Side-chain changes in a nanobody designed against a TerB family protein

The target is a TerB family tellurite resistance protein from Bacteroidota, and the binder is a nanobody, a single antibody domain with the loops CDR1, CDR2 and CDR3. Residues are numbered sequentially along each chain, not by an antibody scheme.

Target sequence: MNIQIPENLKAHFLRLYQMAICDDNFSSLELKMLYRFAEERGITSKNLDEILMNPVDTKNSLPHTLEDKVDYLYDLVLMIWADHQVDDNERSALEKYIKLFGFVEENVPAIADYLLEAVKNGKTKSDILYELQN

Starting design: EVQLVESGGGLVQPGGSLRLSCAASGFTFELYPMSWVRQAPGKGLEWVATINYNSKYIDYVDSVKGRFTISRDNAKKSLYLQMNSLRAEDTAVYYCAKRNTLLRDSPGFYRGQGTLVTVSS

Here is the predicted structure of the unmutated complex.
Amino acid sequence: MNIQIPENLKAHFLRLYQMAICDDNFSSLELKMLYRFAEERGITSKNLDEILMNPVDTKNSLPHTLEDKVDYLYDLVLMIWADHQVDDNERSALEKYIKLFGFVEENVPAIADYLLEAVKNGKTKSDILYELQN
Amino acid sequence: EVQLVESGGGLVQPGGSLRLSCAASGFTFELYPMSWVRQAPGKGLEWVATINYNSKYIDYVDSVKGRFTISRDNAKKSLYLQMNSLRAEDTAVYYCAKRNTLLRDSPGFYRGQGTLVTVSS
């Protein structure tokens, strides 16, 4: 497939994969969720396999807009809630990415708490985007 | 428009108490950590206390620990500072403060007009 997939989106899936395999509770559910997230964006299973097998340098492939930051963090939190509990590794990974995505460091634990609760309670990406902008 | 309106200041003797209030509007109050800052006459701004969105994380400057209590009521969009055992060095204009955004690339904060606290015999 010759679909042009942006570097930051490739990096997004690589980061999700890395978090999933670093979790002691890595499961087929998290892997299925990864493929579902790709499918929702028009990325085939073959495209995702190629991304995971040919990892790009993610150093400069961070999301630039708040919309993209929310899009990525939403997937991450959904994956964290997959087993109905949040462990210390998952919490640390969430905070790491909030910090990397350019949120104020003093707010990082609060944003992590907010995102975990908002997604648990069924808030949409649009609800979260609005609340984080205002 | 972001608005922060402080109230509750006044003249009080050393050892006395005051409760400051801040009414907030124009933003999603319950998402933001909120702070009190103060400015003594002729001095710069000093951070006093911060409370996160759900009140689980609270911190104070050392000089007020044990004497001041920050709290918030998200339903009323209000921030509070209970000040006990007041000292002359607590004399300042007190401001309720909110960061401009949750993103680093927009530094700065909003504050209201302030409320004057004077601790004097």

The starting design lays CDR3 along a loop of the target. Binder L102 and R104 form backbone-to-backbone hydrogen bonds with target V104 and G102, respectively, and binder L103 rests on target F103. In CDR1, F27, T28 and Y32 gather around the target's last residue, N134, while L31 meets target Y114 and P33 meets target N107. Y53 of CDR2 lies against A110 and D113 on a target helix.

All structures and binding effects here are computed estimates that experiments would have to confirm. Each mutant is made from, and compared with, the best design so far, called the template.

Mutant 1. Once Y32M/L102W is made, the binder is predicted to grip the target more loosely than the template does. In the template, Y32 lies against target N134, and L102 fits among target N107, I111 and L132. The mutant cannot be placed reliably, so its contacts are unknown. Tryptophan may be too large for the leucine's space, but the loss of the ring at position 32 could also matter. Neither mutation is kept.

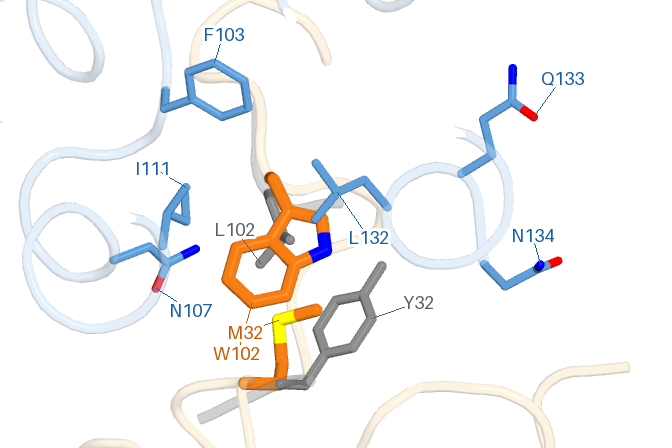
Y32M/L102W near target F103, N107, I111, L132 and N134, with old side chains in gray, new ones in orange and target residues in blue. In every panel, a dashed line is a polar contact in that particular model; some don't hold up in repeat predictions, and the text doesn't count them.

Mutant 2. For L102Y alone, the computed effect on binding is unfavorable. Again there is no dependable model of the complex, but this time the loss belongs to one position. A reasonable inference is that the greasy patch at target I111 and L132 suits a compact aliphatic side chain better than a large, rigid aromatic one, which would also fit the tryptophan result. L102 stays.

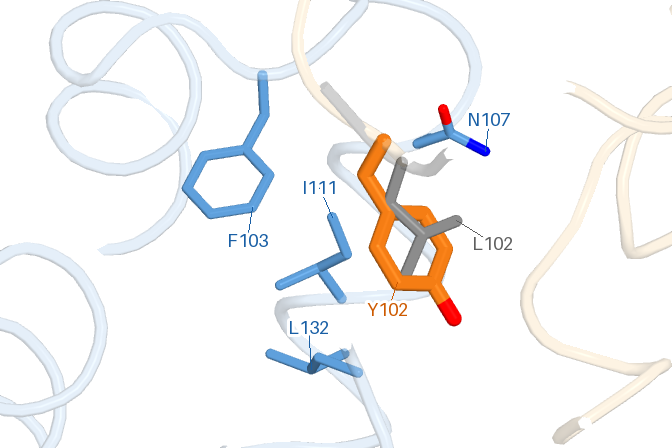
L102Y beside target F103, N107, I111 and L132.

Mutant 3. With I58K, the prediction is that the binder may well bind the target more avidly. This CDR2 position makes no lasting contact as either isoleucine or lysine, so the contacts do not explain the gain. An indirect effect of the added positive charge is only a possibility. I58K enters the template.

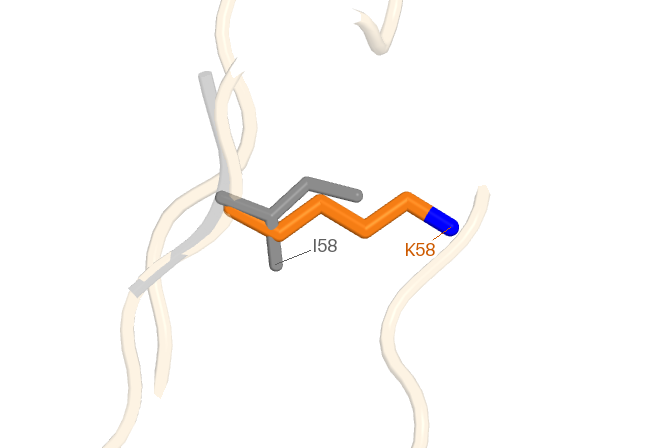
I58K, with the old binder laid onto the new pose and no target residue close enough to draw.

Mutant 4. R104I is expected to weaken binding. In the template, this CDR3 arginine hydrogen-bonds to the backbone of target K99 and F103 and lies along target G102, F103 and V104. The mutant's placement is uncertain. Arginine's long side chain ends in hydrogen-bond donors well suited to backbone carbonyls, and isoleucine probably suffers for having neither the reach nor the donors. R104 stays.

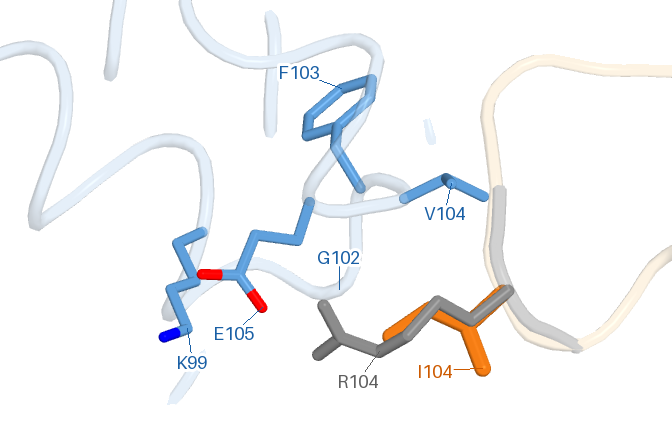
R104I beside target K99, G102, F103, V104 and E105.

Mutant 5. Once P33T/S55G is made, the modelled grip is tighter than the template's. In CDR1, P33 rested on target N107, whereas T33 rests on target E106, and binder R99 now reaches E106 too. Position 55, in CDR2, has no stable contact before or after. Threonine offers a hydroxyl and a backbone NH that proline lacks, which may suit this polar patch, although an effect of glycine on CDR2 cannot be excluded. Both mutations are carried forward.

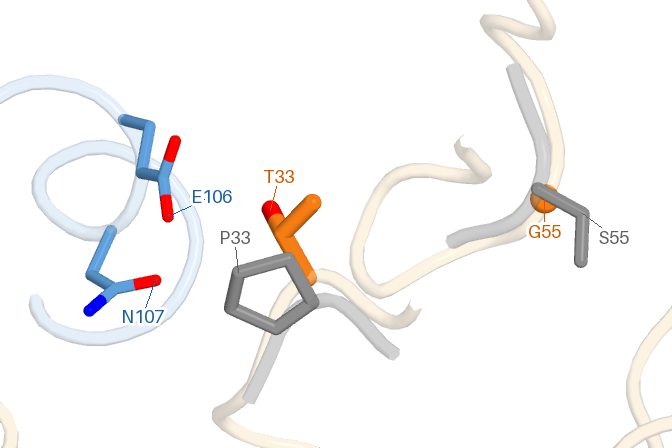
P33T/S55G, shown with target E106 and N107.

Mutant 6. For L31F/L103H, the predicted effect on binding is strongly unfavorable. In the template, L31 of CDR1 sits against target A110, I111 and Y114, and L103 of CDR3 against target F103. No trustworthy structure emerges for the mutant. Phenylalanine may crowd the helix, and histidine may be too polar for its hydrophobic neighbor, but the two effects cannot be separated. The template is unchanged.

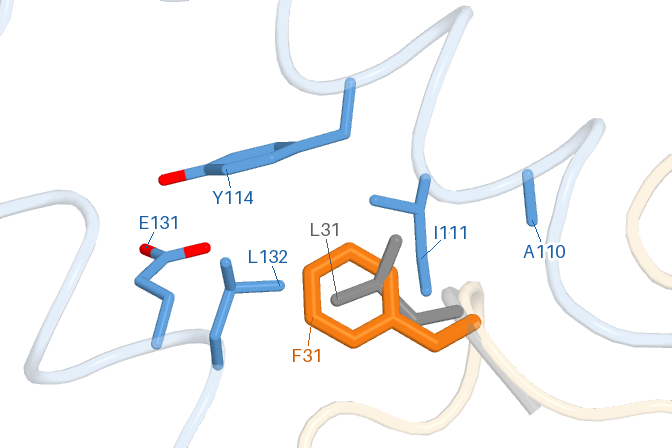
L31F among target A110, I111, Y114, E131 and L132.

Mutant 7. With T33P/Y57D, the binder is predicted to bind far less avidly. The restored proline trades target E106 for N107. Binder L31 gains a backbone hydrogen bond to N107, but Y53 loses its hydrogen bond to target D113, R99 leaves target E106, and L102 leaves target L132. Position 57, in CDR2, makes no persistent contact either way. Such scattered losses suggest a shift in how the binder sits, which either mutation could cause. Both are dropped.

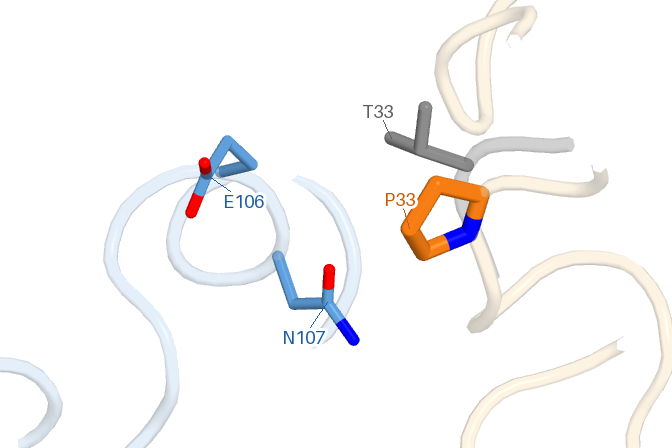
T33P beside target E106 and N107.

Mutant 8. E30R/T101S is expected to improve binding. In CDR1, E30 only grazed target A110, whereas R30 forms a salt bridge with target E131, though it also approaches the like charge of target K123. Binder T28 gains a hydrogen bond to the backbone of target N134. In CDR3, position 101 just brushes target V104 before and after. The salt bridge is a plausible contributor, but it is not tested apart from T101S. Both mutations join the template.

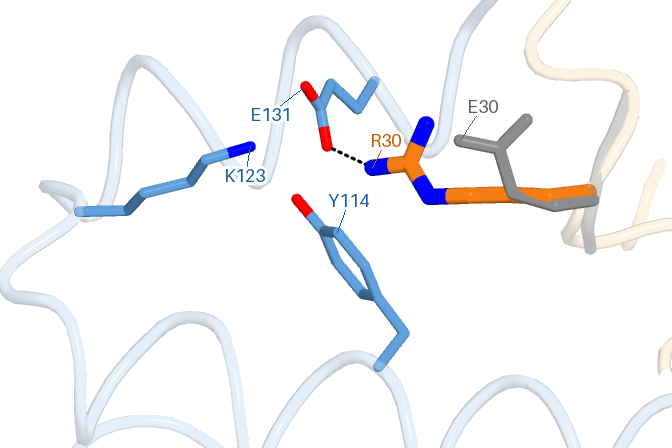
E30R near target Y114, K123 and E131.

Mutant 9. Once R30I/L31V is made, the binder is computed to hold the target more tightly than the template does. I30 only skims target A110, giving up both the salt bridge and the close approach to K123. V31 keeps the leucine's contacts with target A110 and Y114 and adds I111. Elsewhere, binder L103 gains target K69, while T28 loses its bond to N134. The salt bridge is evidently dispensable, and a closer fit at 31 or relief of charge repulsion may outweigh it. Both mutations are kept.

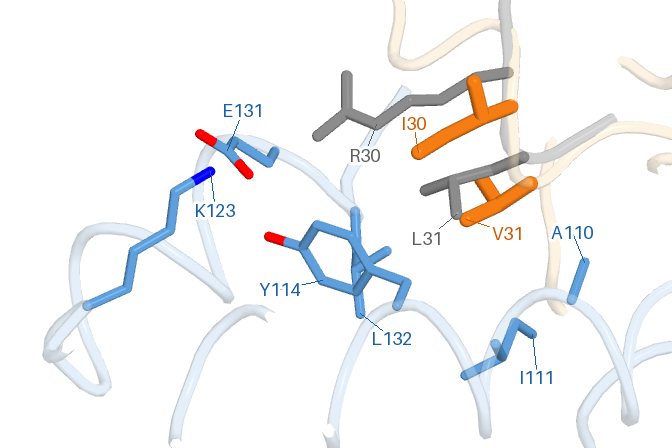
R30I/L31V with target A110, I111, Y114, K123 and E131.

Mutant 10. For R104P/S106D, the computed effect on binding is heavily unfavorable. P104 loses the arginine's hydrogen bonds and scarcely reaches target G102 and V104, while position 106, also in CDR3, has no regular contact in either form. Binder V31 also loses target I111, L102 loses target F103, and T33 loses the backbone hydrogen bond it makes to target N107 in the current template. Proline has no backbone NH to donate, making it the likelier cause, though S106D may contribute. The template stands.

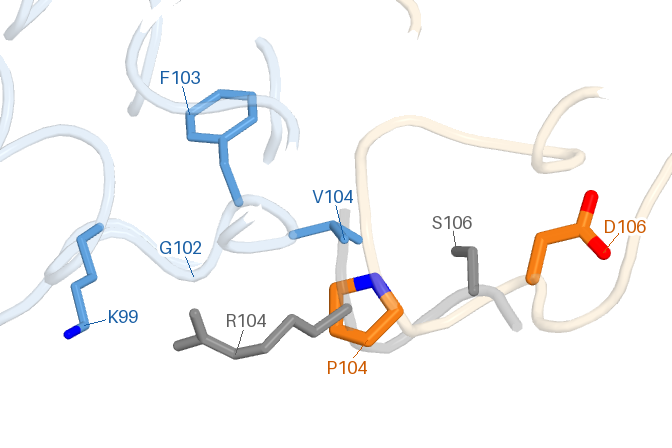
R104P/S106D with target K99, G102, F103 and V104.

Mutant 11. With T33V/R104P, the modelled binder may well bind much less avidly. Valine resembles threonine in shape and still rests on target E106, but it lacks the hydroxyl, and position 33 no longer hydrogen-bonds to target N107. Binder V31 picks up a backbone bond to N107 instead. P104 again makes only glancing contact with the target loop, so the cost of valine itself, if any, is hidden. Neither mutation is adopted.

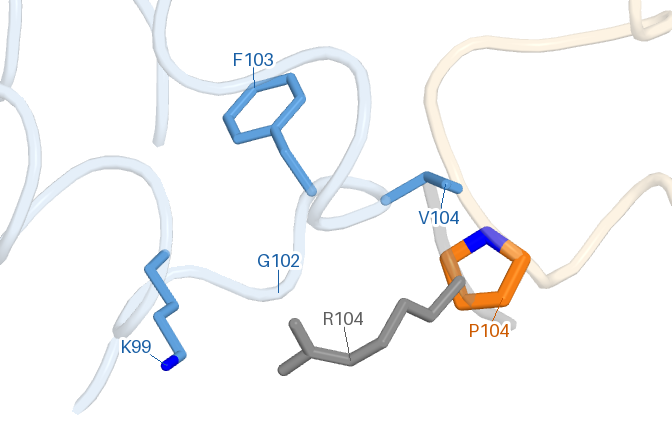
R104P beside target K99, G102, F103 and V104.

Mutant 12. Y57E/R104P is expected to weaken binding greatly. Position 57 still has no settled contact, and P104 again forfeits the bonds to the target backbone. Binder V31 loses target I111, and T33 loses its backbone bond to target N107. A large loss alongside three different partner mutations points to R104P as the common cause, although it has not been tried alone. The template remains as it was.

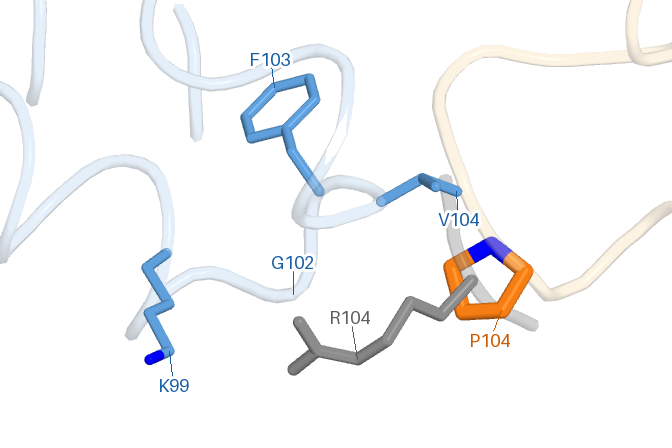
R104P, drawn with target K99, G102, F103 and V104.

Mutant 13. Once Y53N/R104K is made, the predicted grip is looser than the template's. Y53 covered target P109, A110 and D113 and hydrogen-bonded to D113, whereas the smaller N53 touches only A110. K104 keeps the positive charge, the backbone pairing with target G102 and contact along the loop, but not the bonds to the backbone of K99 and F103. Binder L103 also loses target K69. Charge alone seems not to reproduce arginine's contacts, but the lost tyrosine could equally explain the outcome. Both mutations are set aside.

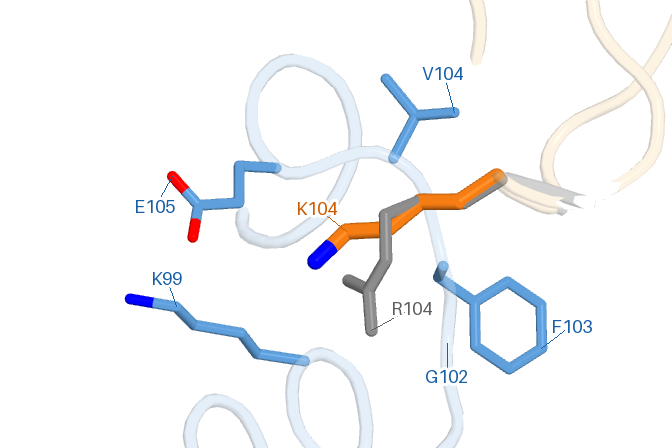
R104K beside target K99, G102, F103, V104 and E105.

Mutant 14. For T33P/R104E, the predicted effect on binding is sharply unfavorable. P33 touches target E106 and N107 but lacks threonine's hydrogen bonds. E104 retains the backbone pairing with target G102 and contact with V104, yet loses the bonds to K99 and F103, and binder V31 loses target I111. A carboxylate cannot donate hydrogen bonds to backbone carbonyls, so both mutations plausibly cost something. Neither is retained.

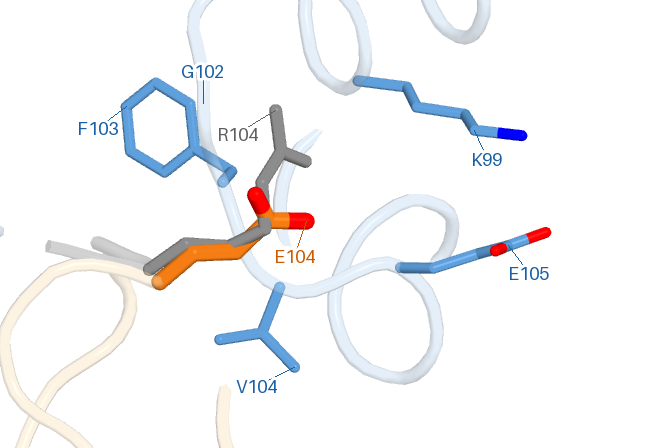
R104E beside target K99, G102, F103, V104 and E105.

Mutant 15. With G26D/L103I, the binder is predicted to bind less avidly. Position 26, in CDR1, only brushes target N134 as either residue. I103 keeps target K69 and F103 but loses the leucine's contact with target L66. Branching closer to the backbone may fit this patch less well, although replacing a flexible glycine with a charged residue could also hurt. The template is retained.

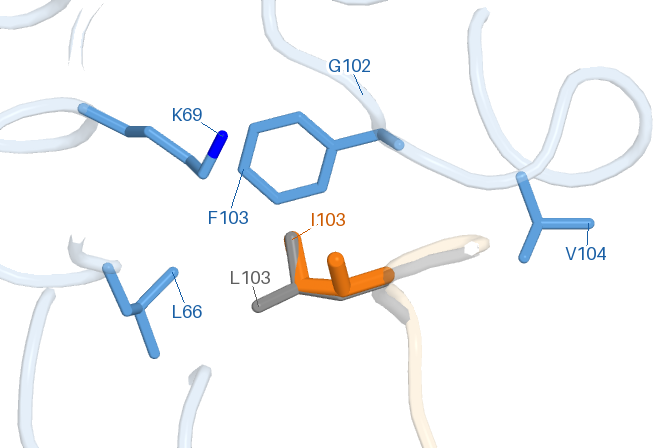
L103I among target L66, K69, G102, F103 and V104.

The best design overall is mutant 9, which carries E30I/L31V/P33T/S55G/I58K/T101S relative to the start. It is predicted to bind far better than the starting design, and its interface is modelled with confidence.

Final design: EVQLVESGGGLVQPGGSLRLSCAASGFTFIVYTMSWVRQAPGKGLEWVATINYNGKYKDYVDSVKGRFTISRDNAKKSLYLQMNSLRAEDTAVYYCAKRNSLLRDSPGFYRGQGTLVTVSS

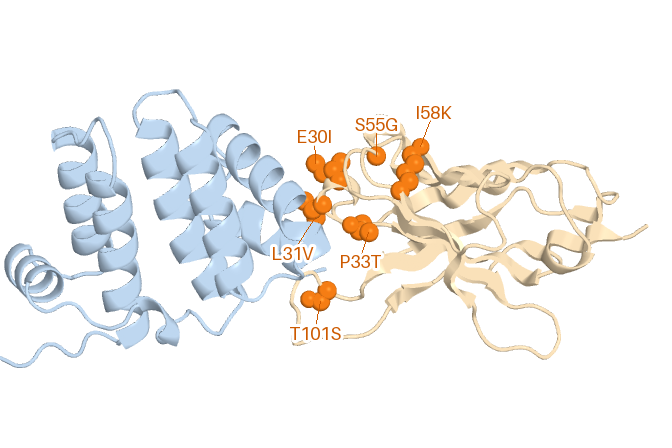
The final complex, with the target in pale blue, the binder in pale orange and side chains that differ from the start as orange spheres.

Against this target, the predictions favor a CDR3 that pairs its backbone with the target loop from G102 to V104. They favor leucine at binder position 102, against target I111 and L132, and arginine at 104, bonding to the backbone of target K99 and F103. These two preferences have support from single mutations, as does lysine at 58, whose benefit remains unexplained.

The other preferences come from paired mutations and are less certain. They are leucine at binder position 103 for target L66, K69 and F103, a small hydrophobic residue such as valine at 31 for A110, I111 and Y114, a hydrogen-bonding threonine at 33 for E106 and N107, and tyrosine at 53 for P109, A110 and D113. The final model also has binder R99 in a salt bridge with target E106, and binder F27, Y32 and K98 around target N134. The predictions disfavor large aromatics at 102 and every replacement tried at 104, with the deepest losses at that position in mutants carrying proline or glutamate. More tentatively, they argue against phenylalanine at 31, proline at 33, an acidic residue at 57, and histidine or isoleucine at 103.